Scientist: The target is molybdopterin-binding protein from Chryseobacterium: MITTADLGKLPKHTLDSIQITNHLKEYKSTIKNIKGVLLKDVLSKISFKEKSPKVLSEYYIVFKAEDGYKVIFSWNEIFNTSVGDNVLVIPQVEGRLKDGFSTLSPTDFVTGRRYVKMLKTIELKKVE

The starting antibody Fv, numbered sequentially along each chain, is: VH: EVQLQESGAELMKPGASVKISCKATGYDFTDSSMEWIKQRPGHSLEWIGEIYPDNGNTYYNEKVKGKVTFTADASSNTAYMQLSSLTSEDSAVYYCARELNSYIYWGQGTTLTVSS VL: DIELTQSPATLSVTPGDSVSLSCRASQSVDYAVHWYQQKSHESPRLLIKYAKTLMSGIPSRFSGSGSGTDFTLSINSVETEDFGVYFCQQKYGFSSTFGGGTKLDIK

In silico complex, binder last:
């Protein structure tokens, strides 16, 4: 289980601002002064026993919010594309530590779809 | 073009207070925090803290709490650092800096000399 | 607090030499090290971000390597404009510290 304290022991990344858009590409809000950690760094603290690229390509990550909203990222998306250079787990926005974590994928064409607030769980699953 | 212009050199007596300014141009002042860094002669760089200009929130290095106060004026795009109860240990060059996701910009430095 | 120890403190070289500057952290900081150059009477200039990423406008003779506790800034074929002081900085978590610096002098 990954805690707020664990996130405070990872390389810090910043994002000046981002516009959040809904599934219709309509402006919803702007978030500024984002400080967080890369999702790939969070996942790298978890030791994967499997080293085979074929098997790892069958893994995905499920983010679930406290209200039940869910999104996924594939292992390859995070570790084998530029998306993984940008997906953040965020405990701090605008100089304030938040009560819960958010996740954000700023390079998505529609940024609201994978903006998860009040993150409850992160699960690593293999396609069956 | 992003530029950070600091106020001029200060010569102060022990016990006094001083306020150093850092004017930002070429960018939206509220989009990033402003950091302050101290460099004593012959010493390394020392992070003092930062201010978030959009809401005034501040964070200070534990070693300087009570010594330093940050403020910001969004209407003039200027951040300020006030040092109180000056001693000779406060003699240093003080830099403002801001981190954007791709780069870190520095002011030219303000030299503070504290002597009797 | 995470301490950064830079070595050597001073390095005297002739233009054209290749050099390596060391930065050692008191605990793992993963890849979260930046390198700066500071010339006399100037503010620091960012050279390398996150151990290995060369900043735009910095000559390709500069490179960075390392992870965990041991980091290296390398300069292939030092030029006269490269003399100055080099600092490493860690950006691990929400605190930051700088190393003591390495002065690169002309021999």
């Amino acid at each position: 289980m990954i805690t707020t304290a664990d996130l405070g022991k990872l390389p810090k990344h910043t994002l000046d601002s981002i516009q959040i858009t809904n599934h219709l590409k309509e402006y919803k809000s702007t978030i500024k002064n984002i400080k967080g950690v890369l999702l790939k760094d969070v996942l790298s603290k978890i030791s994967f026993k499997e080293k085979s690229p074929k098997v790892l390509s069958e893994y995905y990550i499920v983010f679930k919010a406290e209200d039940g909203y869910k999104v996924i990222f594939s292992w390859n998306e995070i570790f084998n594309t530029s998306v993984g250079d940008n997906v953040l787990v965020i405990p701090q926005v605008e100089g304030r530590l938040k009560d819960g974590f958010s996740t954000l994928s700023p390079t998505d064409f529609v940024t609201g779809r994978r903006y998860v607030k009040m993150l409850k769980t992160i699960e690593l699953k293999k396609v069956e | 073009e992003v530029q950070l212009q600091e106020s001029g050199a200060e010569l102060m007596k022990p016990g006094a207070s001083v306020k150093i300014s850092c004017k930002a141009t070429g960018y939206d002042f509220t989009d990033s925090s402003m950091e302050w860094i101290k460099q004593r002669p012959g010493h390394s760089l020392e992070w003092i803290g930062e201010i978030y200009p959009d809401n005034g929130n501040t964070y200070y290095n534990e070693k300087v709490k009570g010594k330093v106060t940050f403020t910001a004026d969004a209407s003039s795009n200027t951040a300020y650092m006030q040092l109180s109860s000056l001693t000779s240990e406060d003699s240093a060059v003080y830099y403002c800096a801001r981190e954007l996701n791709s780069y870190i910009y520095w002011g030219q430095g303000t030299t503070l000399t504290v002597s009797s | 607090d995470i301490e950064l120890t830079q070595s050597p403190a001073t390095l005297s070289v002739t233009p054209g030499d290749s050099v390596s500057l060391s930065c050692r952290a008191s605990q793992s900081v993963d890849y979260a090290v930046h390198w700066y150059q500071q010339k006399s009477h100037e503010s620091p200039r960012l050279l390398i971000k996150y151990a290995k990423t060369l900043m735009s406008g910095i000559p390709s003779r500069f490179s960075g390597s390392g992870s965990g506790t041991d980091f290296t800034l390398s300069i292939n074929s030092v030029e006269t404009e490269d003399f100055g002081v080099y600092f490493c900085q860690q950006k691990y978590g929400f605190s930051s510290t700088f190393g003591g610096g390495t002065k690169l002098d002309i021999k």

Colleague: All structures and binding outcomes here are computed, and none has been measured.

Scientist: VH S33Y + VL G93K replaces small residues that make backbone hydrogen bonds with target Asn33 and Leu10, respectively. Should I worry about binding?

Colleague: Yes, it is predicted to worsen sharply, and no reliable pose emerges. Either larger side chain might crowd a close backbone approach.

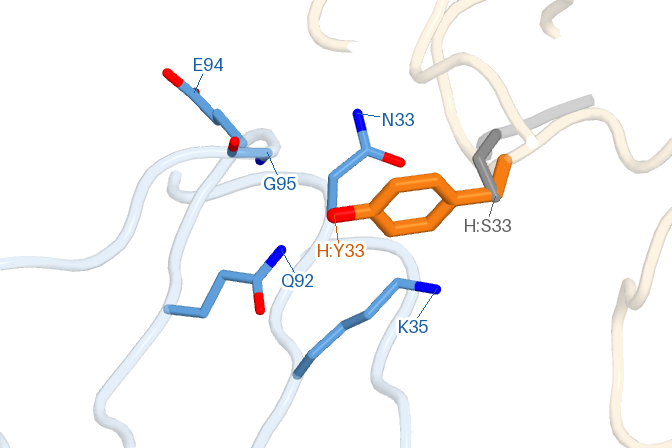
VH S33Y is overlaid near target Asn33 and Lys35, with the old side chain gray, the new one orange and the target blue. Here and below, any dashes link polar atoms that lie close in one sampled model; some don't hold up in repeat predictions, and the text doesn't count them.

Scientist: How does VH D31K + VL K91G look? VH Asp31 forms a salt bridge with target Lys32, and VL Lys91 bonds to target Lys12 backbone to backbone.

Colleague: Very poor: predicted binding falls steeply, without a credible pose. The VH swap probably turns attraction into repulsion, though the glycine could also loosen CDR-L3.

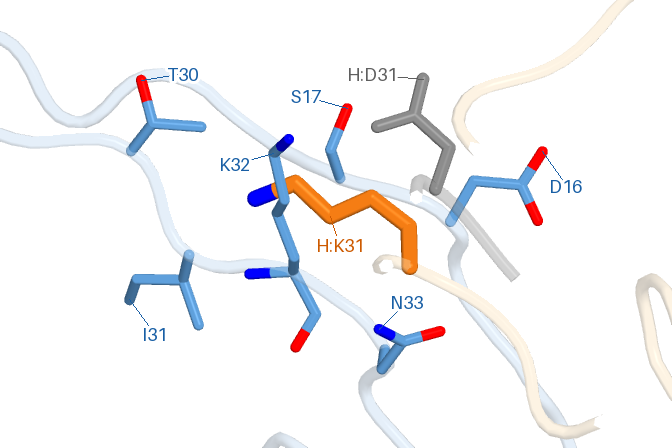
VH D31K is overlaid near target Lys32 and Asn33.

Scientist: Which way would VL Y92H + F94I move binding? In CDR-L3, Tyr92 lies against target Lys9, Leu10 and Pro11, hydrogen-bonding to the Lys9 backbone, while Phe94 rests on target Lys12.

Colleague: Far downward in the prediction, with the placement uncertain. Shrinking both aromatic side chains may remove too much packing surface.

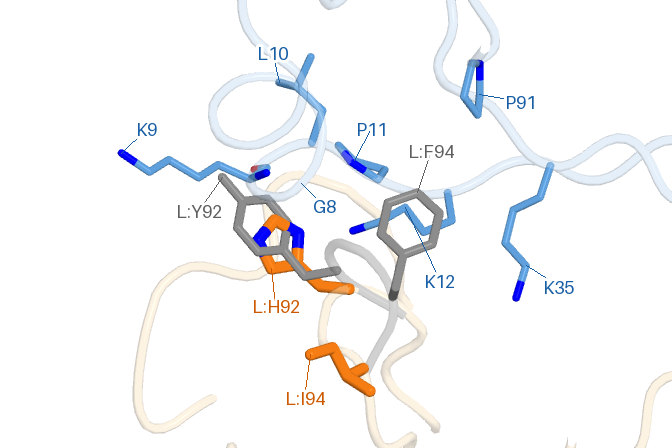
VL Y92H + F94I is shown with target Lys9, Leu10, Pro11 and Lys12.

Scientist: Could VH N101S + VL Y31F hurt? VH Asn101 only grazes target Thr14 to Asp16. VL Tyr31 contacts target Pro11 and hydrogen-bonds to His13 and Asp41.

Colleague: Predicted binding stays about level, so the working design stands. Neither new residue keeps a steady contact, and the pose shifts. VH Asp31 loses its salt bridge, while new CDR-H2 hydrogen bonds to target Lys32, Gln92 and Glu94 may compensate.

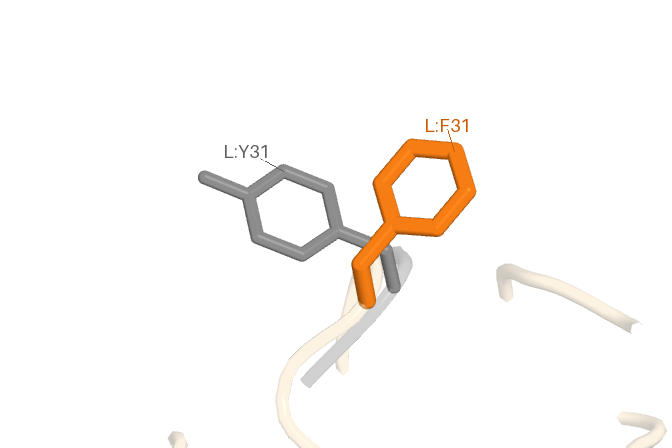
VL Y31F is shown with the old binder overlaid on the new pose and no target residue close enough to draw.

Scientist: What about VH D31T + E50L? Those acids form salt bridges with target Lys32 and Lys35, respectively.

Colleague: Binding is expected to deteriorate badly, and no dependable pose appears. Neutral side chains presumably leave both lysines short of a partner, though I can't say which loss matters more.

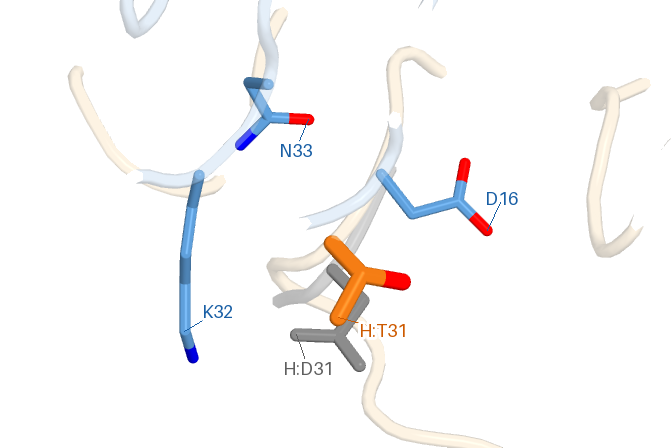
VH D31T is overlaid near target Asp16, Lys32 and Asn33.

Scientist: Where does VH S32F + N57T take binding? Ser32 makes a backbone hydrogen bond with target Asn33, and Asn57 brushes target Glu94 to Arg96.

Colleague: It stays roughly put in the model, and neither swap is kept. VH Phe32 settles against target Asp16 and Asn33, while VH Thr57 has no lasting contact. VH Tyr52 loses packing on target Lys35 and Glu94, so gains and losses may cancel.

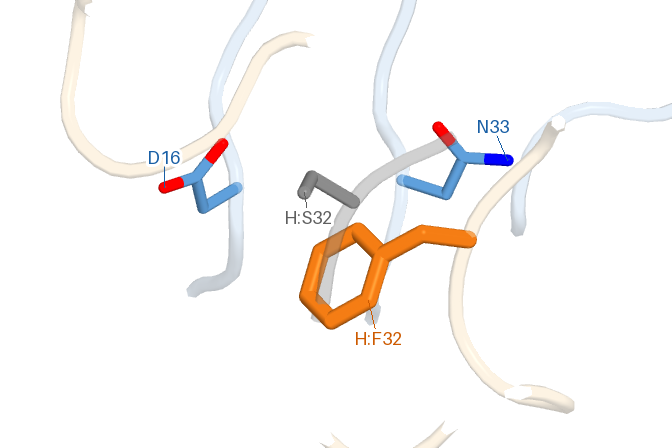
VH S32F is shown with target Asp16 and Asn33.

Scientist: Is VL Y92F + G93L a risk? It changes the tyrosine covering target Lys9 to Pro11 and the glycine bonded to the target Leu10 backbone.

Colleague: Yes, predicted binding is much weaker, with no trustworthy pose. Phenylalanine keeps the ring, so I suspect the leucine more: glycine permits tight approaches and backbone angles that other residues resist.

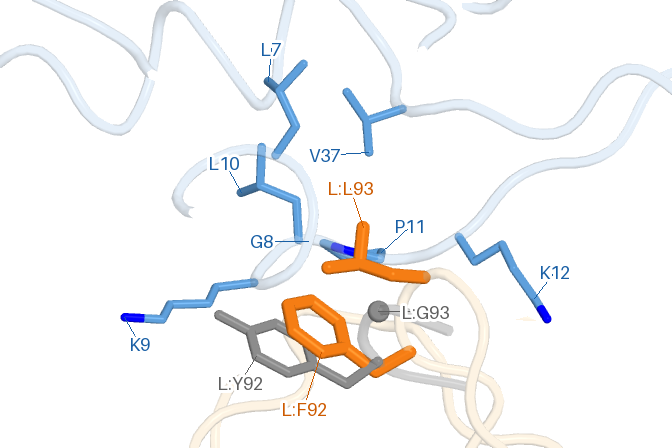
VL Y92F + G93L is overlaid near target Lys9, Leu10 and Pro11.

Scientist: How does VL Y31E + F94Q fare? Tyr31 contacts target Pro11, His13 and Asp41, and Phe94 contacts target Lys12.

Colleague: Very poorly: computed binding drops a long way, and the complex has no convincing arrangement. Two rings give way to polar chains, and the glutamate may repel target Asp41.

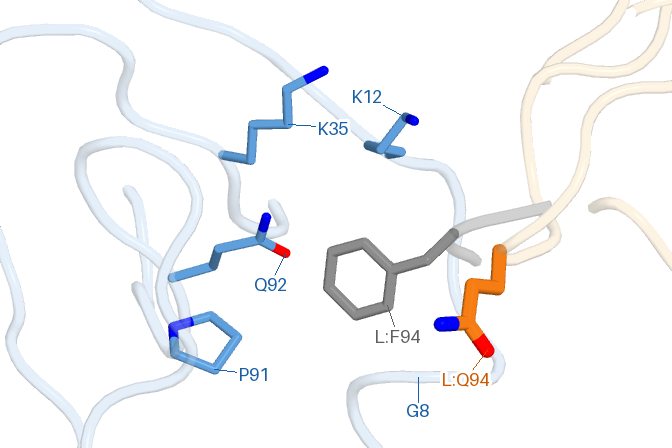
VL F94Q is overlaid near target Gly8, Lys12 and Lys35.

Scientist: In what direction does VH N57Q + VL Y31I push binding? The asparagine skims target Glu94 to Arg96, and the tyrosine hydrogen-bonds to target His13 and Asp41.

Colleague: Neither way, by the prediction, so the working design stays. The antibody sits differently, with VH Gln57 just reaching target Asn33, Gln92 and Val93, and VL Ile31 making no steady contact. The tyrosine may help set the original pose, but these contacts don't explain the level result.

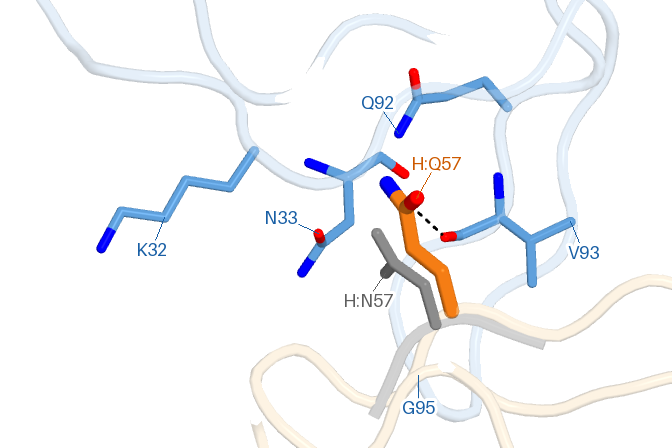
VH N57Q is shown near target Asn33, Gln92 and Val93, with the old binder overlaid on the new pose.

Scientist: Should VH L100Q + VL F94I concern me? VH Leu100, in CDR-H3, leans on target Asp16, and VL Phe94 on target Lys12.

Colleague: Yes, binding is predicted to worsen. In a different pose, VH Gln100 has no stable partner, while VL Ile94 contacts target Lys35 to Val37 and Pro91, with a backbone hydrogen bond to Lys35. That apparently fails to replace the earlier fit.

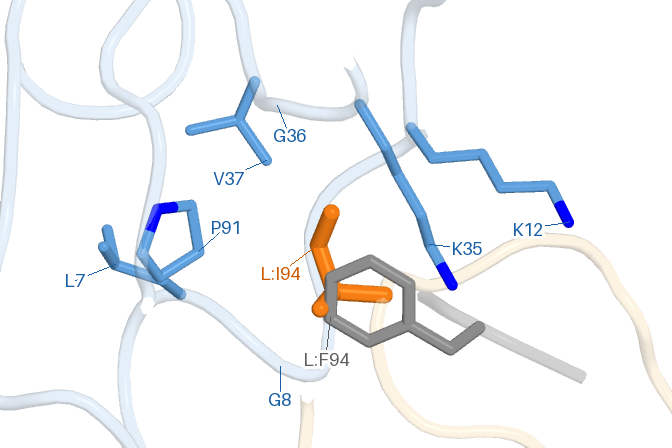
VL F94I is shown with target Lys35, Gly36, Val37 and Pro91.

Scientist: What is the outlook for VH S33Y + N55T? Ser33 bonds through its backbone to target Asn33, and Asn55, in CDR-H2, bonds to the target Glu94 backbone.

Colleague: Poor, with a large predicted loss and no settled pose. Both variants containing VH S33Y fare this way, suggesting limited room there, though the swap never appears alone.

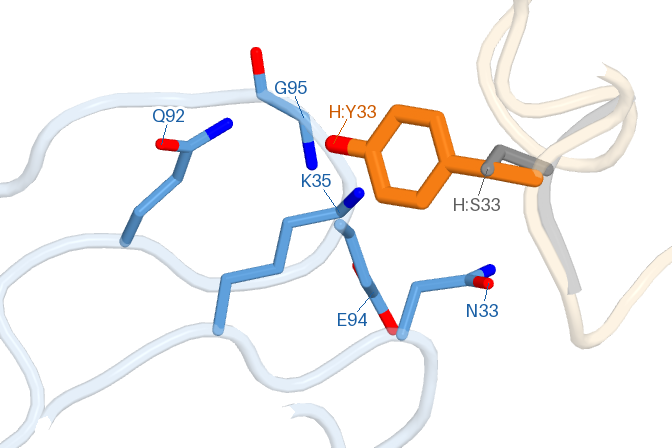
VH S33Y is overlaid near target Asn33, Lys35 and Glu94.

Scientist: Does VH E50L + VL Y31G raise or lower binding? The glutamate pairs with target Lys35, and the tyrosine meets target Pro11, His13 and Asp41.

Colleague: It lowers predicted binding greatly, leaving the pose unresolved. Other variants lose that tyrosine and stay level, which casts suspicion on the missing salt bridge, although glycine is a more drastic replacement.

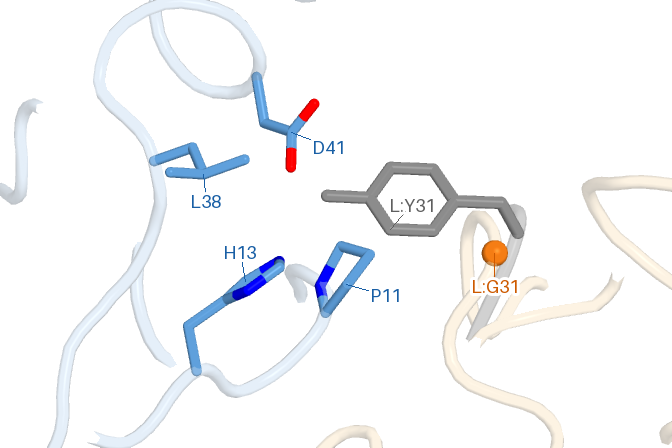
VL Y31G is overlaid near target Pro11, His13 and Asp41.

Scientist: Might VH L100S + VL Y92F damage binding? The leucine touches target Asp16, and the tyrosine covers target Lys9 to Pro11, bonding to the Lys9 backbone.

Colleague: No, it is predicted to enhance it, and this becomes the working design. VH Ser100 hydrogen-bonds to target Asp16, plausibly suiting a carboxylate better than leucine does. VL Phe92 loses the hydrogen bond but keeps the packing, which adds to the earlier suspicion of VL G93L. VH also gains bonds to target Asn33 and Glu94. The two swaps' contributions can't be separated.

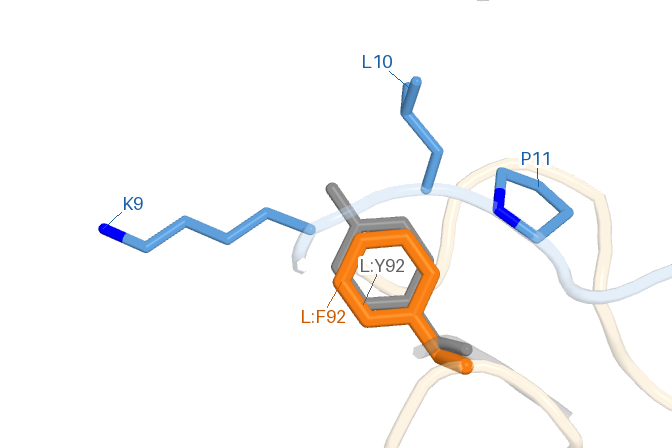
VL Y92F is shown with target Lys9, Leu10 and Pro11.

Scientist: How does VL D30S + K91A look on that background? Asp30 sits against target Pro11, and Lys91 shares a backbone bond with target Lys12.

Colleague: Promising: predicted binding improves, and both swaps join the working design. Those contacts survive, and VH Glu99 gains a salt bridge to target Lys12, although CDR-H2 loses hydrogen bonds to target Glu94. In the starting design, VL Asp30 lies near target Asp41 and VL Lys91 near target Lys12, so removing like charges may be what helps.

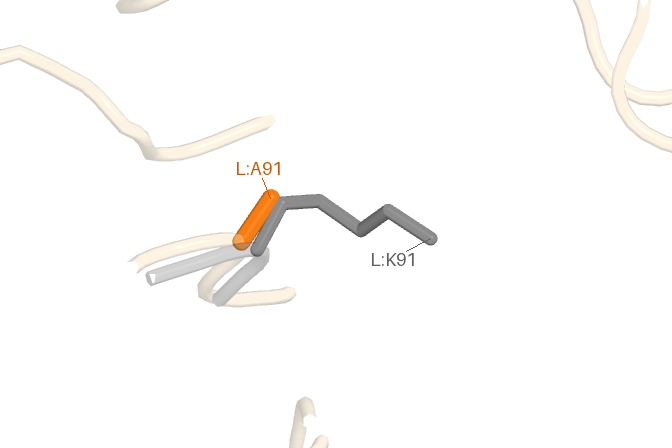
VL K91A is shown with no target residue close enough to draw.

Scientist: Which way does VL A91N + G93N move things? These residues make backbone bonds with target Lys12 and Leu10, respectively.

Colleague: Downward, in the prediction, so neither is kept. VL Asn91 adds packing and a hydrogen bond with target Lys12, but VL Asn93 bonds to target Gly8 instead of Leu10, and VH Glu99 loses its packing on target Thr14. The larger side chains may disturb the loop's fit.

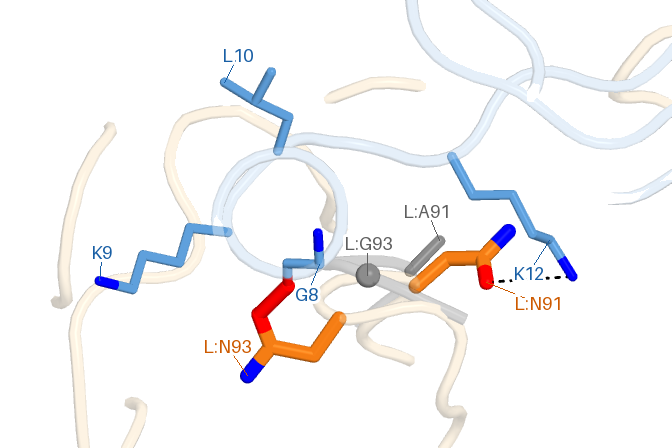
VL A91N + G93N is shown with target Gly8, Leu10 and Lys12.

Scientist: Which design is best overall?

Colleague: The one carrying VH L100S and VL D30S + K91A + Y92F. It is predicted to bind far better than the start, with moderate confidence in its interface: VH: EVQLQESGAELMKPGASVKISCKATGYDFTDSSMEWIKQRPGHSLEWIGEIYPDNGNTYYNEKVKGKVTFTADASSNTAYMQLSSLTSEDSAVYYCARESNSYIYWGQGTTLTVSS VL: DIELTQSPATLSVTPGDSVSLSCRASQSVSYAVHWYQQKSHESPRLLIKYAKTLMSGIPSRFSGSGSGTDFTLSINSVETEDFGVYFCQQAFGFSSTFGGGTKLDIK

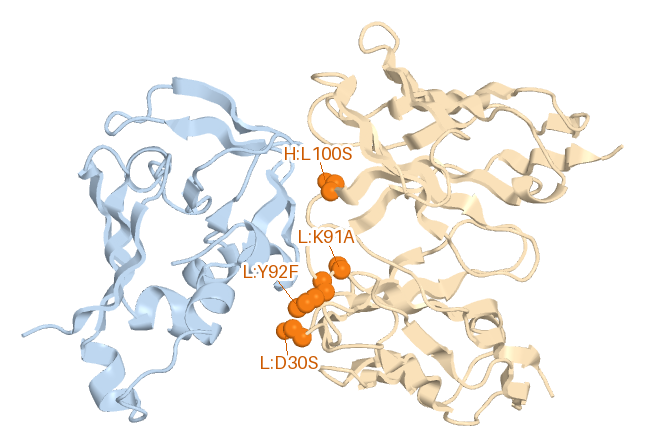
The final complex shows the target in pale blue, the binder in pale orange and the changed side chains as orange spheres.

Scientist: So what does this target want?

Colleague: The predictions favor acids facing its lysines: VH Asp28 and Asp31 at Lys32, VH Glu50 at Lys35 and VH Glu99 at Lys12. Target Asp16 takes a small hydrogen-bond donor, VH Ser100, alongside a salt bridge from VH Arg98. CDR-H1 holds target Asn33 through backbone bonds, with a small residue favored at VH position 33.

In VL, they favor aromatic packing from Phe92 and Phe94 around target Leu7 to Lys12, with Ala91 and Gly93 making close backbone bonds and a neutral Ser30 beside target Pro11. VL Tyr31 bonds to target His13 and Asp41 in this pose, though other poses manage without it.

They argue against bulk at VH 33 or VL 93, removing VH Asp31 or Glu50, and placing like charges near target Lys12 or Asp41. Because every variant pairs two swaps, each single-position preference remains an inference.